Engineer: How does the starting design, a 74-residue minibinder, sit on the GmrSD restriction endonucleases N-terminal domain-containing protein from Acidithiobacillus?

Target: MQENNDLRHPYRLMPDSKLSVKTSPRTLNELHDGAVAFRQNPARLMQMYPWADRFVCGMPLAPWQRPVVWNNDMQSRFIDALWACVDTGSYMVNEWVNFTGHGQETCYLSDVVIDGQQRLTSIERYFNDEIPATAIDGRLLLFSEITEVDRRFFKNRPFPRASIITNDEQILRDAYDMRAFGGVRHTEDQRAVPTIGGDYS

Starting binder: MTKEEIIQVAKKVFKEFGQDDESVKKGIKSLEEGEDSEYLFLFGEAIIMAHIMLQMKGVDLSIEELVEIVKENL

Analyst: Mainly through helix 3, which runs from target R66 and V69 past W70, M74 and F78 to V86. Helix 1 lies beside target M74 and R77, while helices 2 and 4 reach V184 and H186. All structures and binding effects here are computed, not measured, and may be mistaken.

Engineer: What does L42I/E45L do? Both are on binder helix 3, against target V69, and E45 also meets Q118.

Analyst: It is predicted to diminish binding greatly. No reliable placement emerges. Branching at 42 or losing the charge at 45 could be responsible.

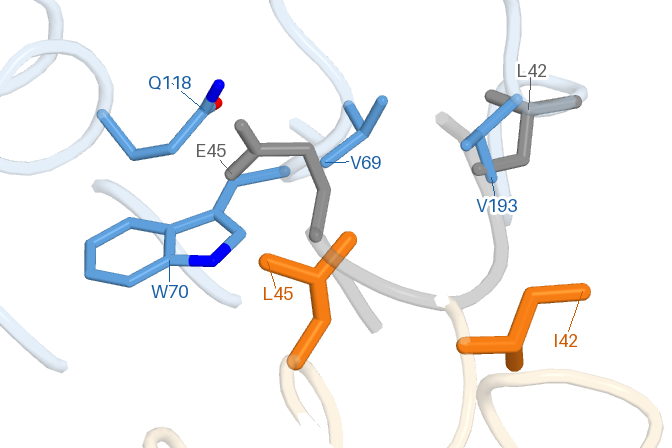
L42I/E45L near target V69, W70 and Q118, with old side chains gray, new ones orange and target residues blue. Here and below, any dashes link polar atoms that lie close in one sampled model; the discussion ignores those that don't recur across predictions.

Engineer: And F41S? That ring rests against target R66 and V69.

Analyst: Predicted affinity decreases sharply, and the binder's position becomes uncertain. Serine is probably too small and polar to cover the valine and the arginine's hydrocarbon stem.

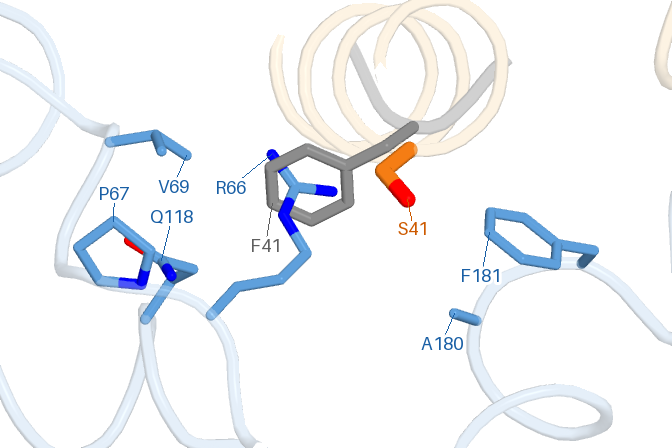
F41S with target R66, P67, V69 and F181.

Engineer: Binder L40 leans on target F181. What about L40V?

Analyst: It is about level by the score, so the parent stays. Valine still reaches F181, suggesting a smaller hydrophobic group suffices. Target R66 loses its salt bridge to binder E38 but gains a backbone hydrogen bond from S37.

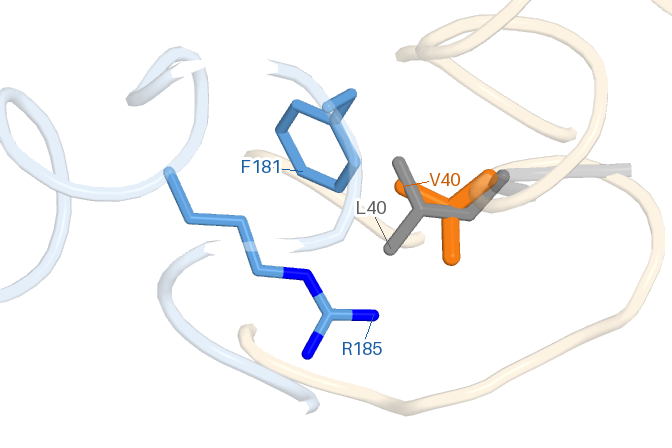
L40V beside target F181 and R185.

Engineer: How does F43Y/E45D fare? Binder F43 touches target V184, and E45 touches V69 and Q118.

Analyst: It is expected to hurt badly, with no dependable binding arrangement. Aspartate keeps the charge but shortens the reach, while tyrosine adds a hydroxyl. Either might fit poorly.

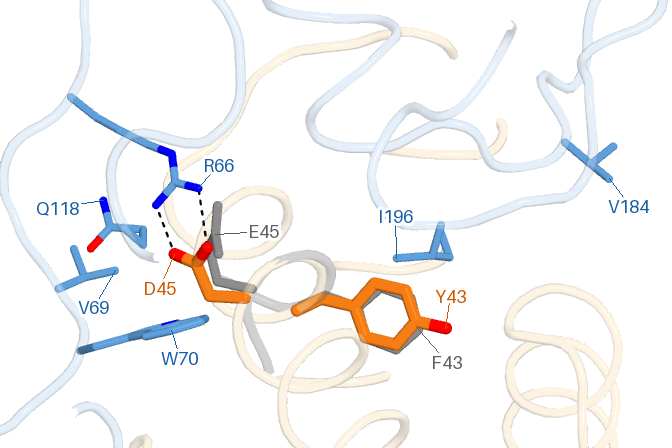
F43Y/E45D with target V69, W70, Q118 and V184.

Engineer: Then L42V/E45Y, at the pair flanking target V69?

Analyst: That mutant is far inferior by the score and has no trustworthy placement. Leucine, aspartate and tyrosine at 45 all accompany large predicted losses, so glutamate may matter, though it is never replaced alone.

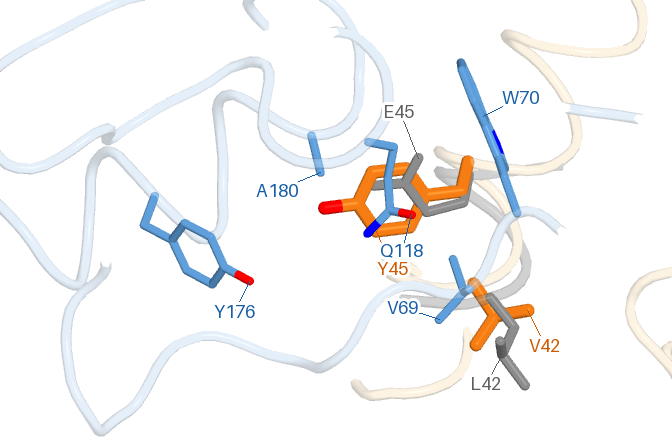
L42V/E45Y near target V69, W70 and Q118.

Engineer: On binder helix 1, F17 contacts target V69, W70 and M74. What happens with F17M?

Analyst: It is predicted to boost binding and becomes the parent. Methionine keeps V69 and M74 but leaves W70. The binder shifts, and its E45 gains a backbone hydrogen bond with W70. A flexible side chain may let it settle more comfortably than a rigid ring does.

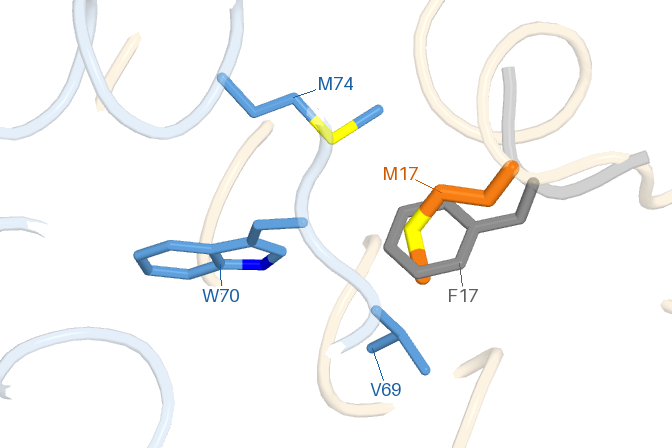
F17M with target V69, W70 and M74.

Engineer: What about E16F/D36N? Binder E16 now only grazes target N71 and M74. D36, in a loop, forms a salt bridge with target R66 near the like-charged D177.

Analyst: Predicted affinity decreases. The binder moves, F16 lies against M74, and N36 hydrogen-bonds to D177 but lacks the salt bridge. That loss may outweigh the gains, though the two replacements cannot be separated.

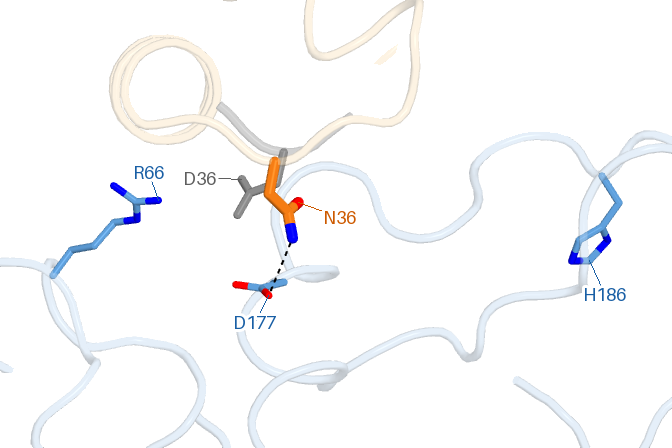
D36N with target R66 and D177.

Engineer: And E16F/M56V? Binder M56, on helix 3, spans target D80, A81, A84 and V86.

Analyst: It is expected to hurt severely. In a shifted complex, F16 meets M74 and makes a backbone hydrogen bond with N71, and binder G34 makes one with target R185. V56 retains only A81 and V86. Lost reach is a plausible cause, but F16 may contribute.

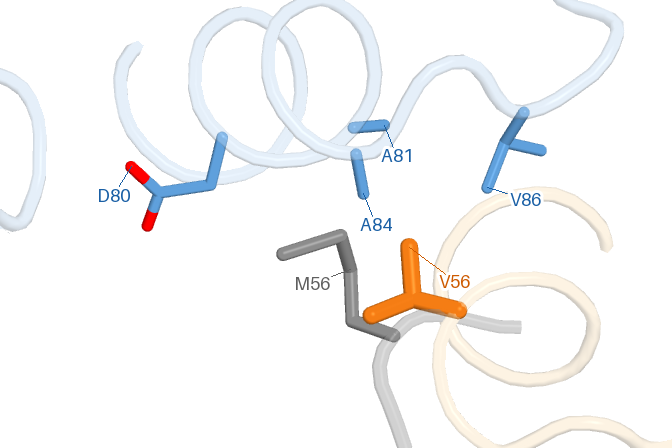
M56V facing target D80, A81, A84 and V86.

Engineer: How about E16R/K71L? Besides the lightly engaged E16, it changes binder K71 on helix 4, which now has no lasting target contact.

Analyst: It is inferior by the score. R16 makes a backbone hydrogen bond with target N71, L71 stays uninvolved, and the salt bridge from binder E38 to target R66 disappears. Every mutant replacing E16 falls behind, but each carries a second change.

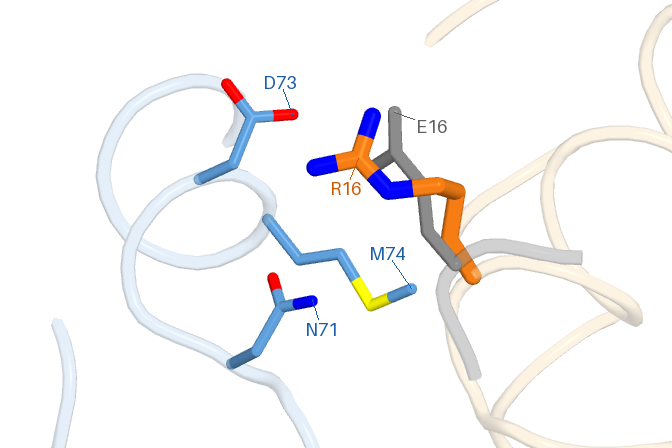
E16R near target N71, D73 and M74.

Engineer: Binder F43 also has no stable contact in this parent. What does F43V do?

Analyst: It is predicted to diminish binding. V43 brushes target F181 as the binder shifts. Binder E16 gains contact with target M74, and M17 and I52 with W70, but E38 loses its bridge to R66. L40V loses that bridge without penalty, so perhaps the ring matters for supporting the binder's own fold.

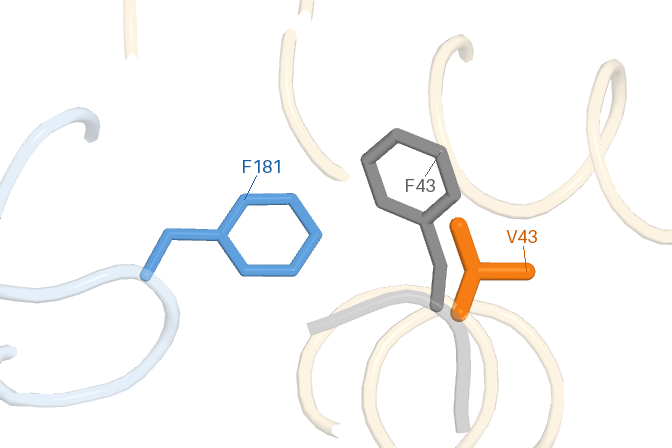
F43V beside target F181.

Engineer: And V67I, at a helix 4 position now clear of the target?

Analyst: Predicted affinity is essentially unchanged, and the parent stays. Isoleucine makes no lasting contact either, which may explain the tolerance, although the binder shifts and its E16 settles against target M74.

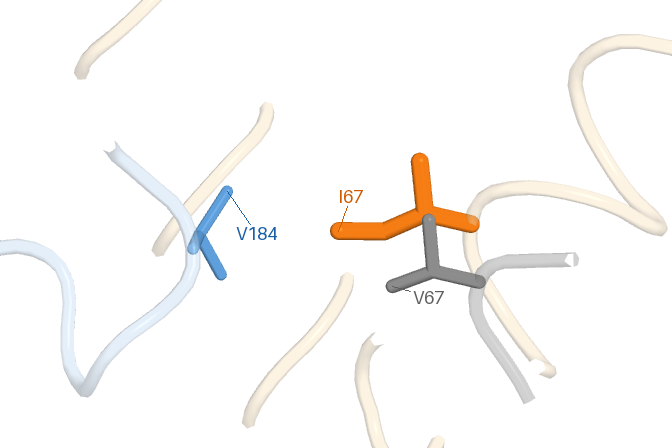
V67I with target V184.

Engineer: What of I28W/M49P? Binder I28, on helix 2, has no regular target contact, while M49 lies against target W70 and M74.

Analyst: Predicted affinity decreases steeply, leaving no credible docked position. Proline lacks the backbone hydrogen a helix needs and probably disrupts helix 3. The bulky tryptophan could also crowd the fold.

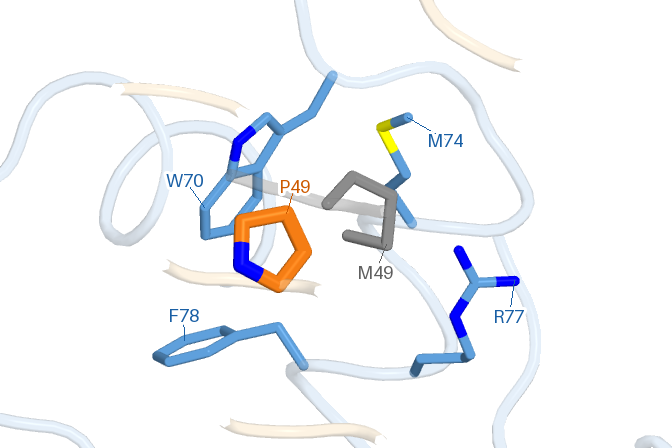
M49P with target W70, M74, R77 and F78.

Engineer: How does I7L/I63K compare? These sit on binder helices 1 and 4, neither in sustained contact with the target.

Analyst: It is superior by the score and becomes the parent. The binder shifts, L7 stays off the target, and K63 lightly touches target G182 and G183. Such sparse contacts don't explain the gain, and neither replacement can be credited alone.

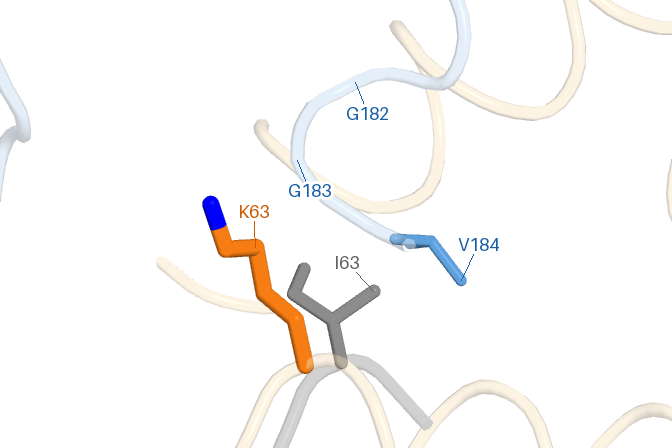
I63K near target G182, G183 and V184.

Engineer: Binder M53, on helix 3, rests against target R77. What about M53D?

Analyst: It is expected to help and is carried forward. Aspartate keeps the contact and adds a salt bridge with R77. Binder M49 now reaches R77 too, and E16 meets target M74. Pairing the arginine's positive charge is the likely benefit.

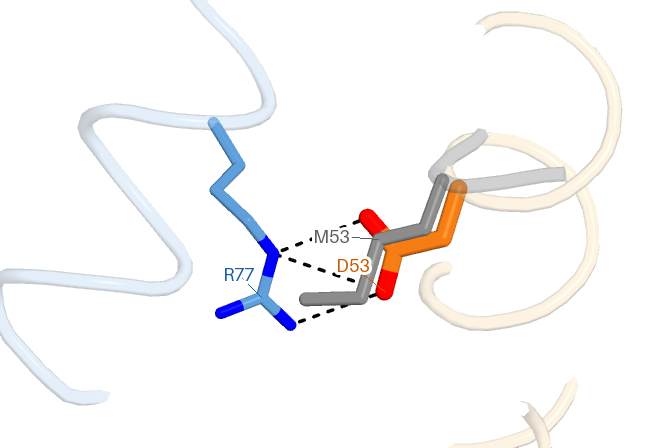
M53D beside target R77.

Engineer: And S23A/E33N, both on binder helix 2 and without persistent target contacts?

Analyst: Predicted binding hardly changes, so the parent remains. Neither new residue engages the target, which probably accounts for the indifference.

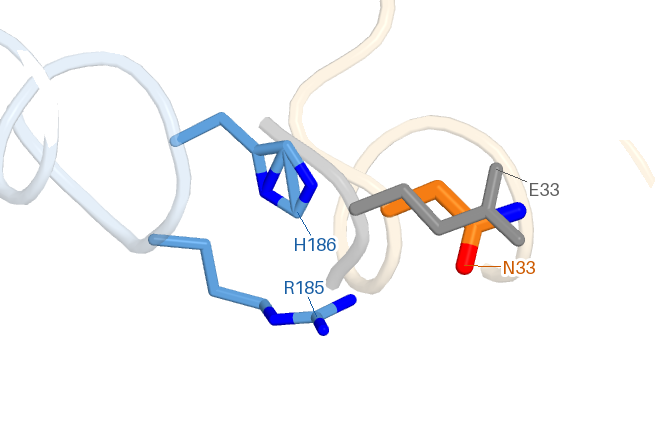
E33N with target R185 and H186.

Engineer: Binder G34, in a loop, just skims target R185. What does G34Q do?

Analyst: It is predicted to diminish binding greatly. The binder shifts, and Q34 only brushes target H186. The contacts say little about why, but glycine may permit a backbone turn that glutamine strains.

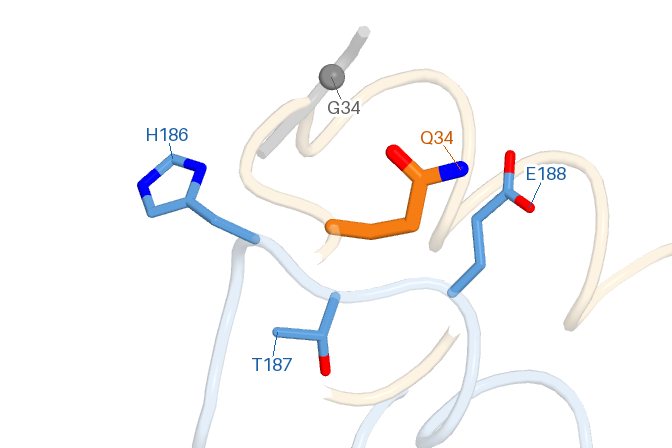
G34Q near target H186, T187 and E188, with the old binder overlaid on the new pose.

Engineer: Which design comes out best overall?

Analyst: The one carrying I7L/F17M/M53D/I63K. It is far superior to the start by the score, with a confidently predicted interface.

Final binder: MTKEEILQVAKKVFKEMGQDDESVKKGIKSLEEGEDSEYLFLFGEAIIMAHIDLQMKGVDLSKEELVEIVKENL

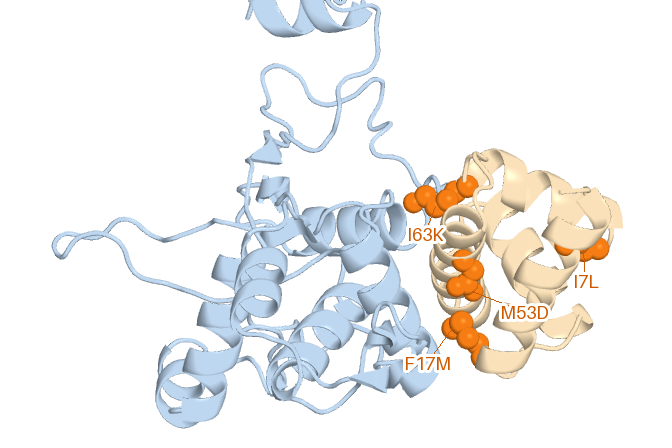
The final complex, with the target pale blue, the binder pale orange and side chains differing from the start as orange spheres.

Engineer: So what does this target want from a binder?

Analyst: The predictions favor an intact helix 3 with hydrophobic side chains along the target: F41 and L42 at V69, I48 and M49 at W70, I52 at F78, and a long M56 across D80 to V86. Leucine or valine serves at binder 40, against target F181, and methionine is preferred to phenylalanine at binder 17.

They also favor acids facing the target's arginines, most clearly binder D53 at R77. In the final model, binder E16 also pairs with R77 and D36 with R66, while E45 and Q55 hydrogen-bond to target W70 and D87. Binder L7 and K63 are supported only as a pair.

The predictions argue against shrinking binder F41 or F43, or giving up the loop glycine at 34. On the less certain evidence of paired replacements, they also discourage changing E45 or E16, shortening M56, or putting proline in helix 3.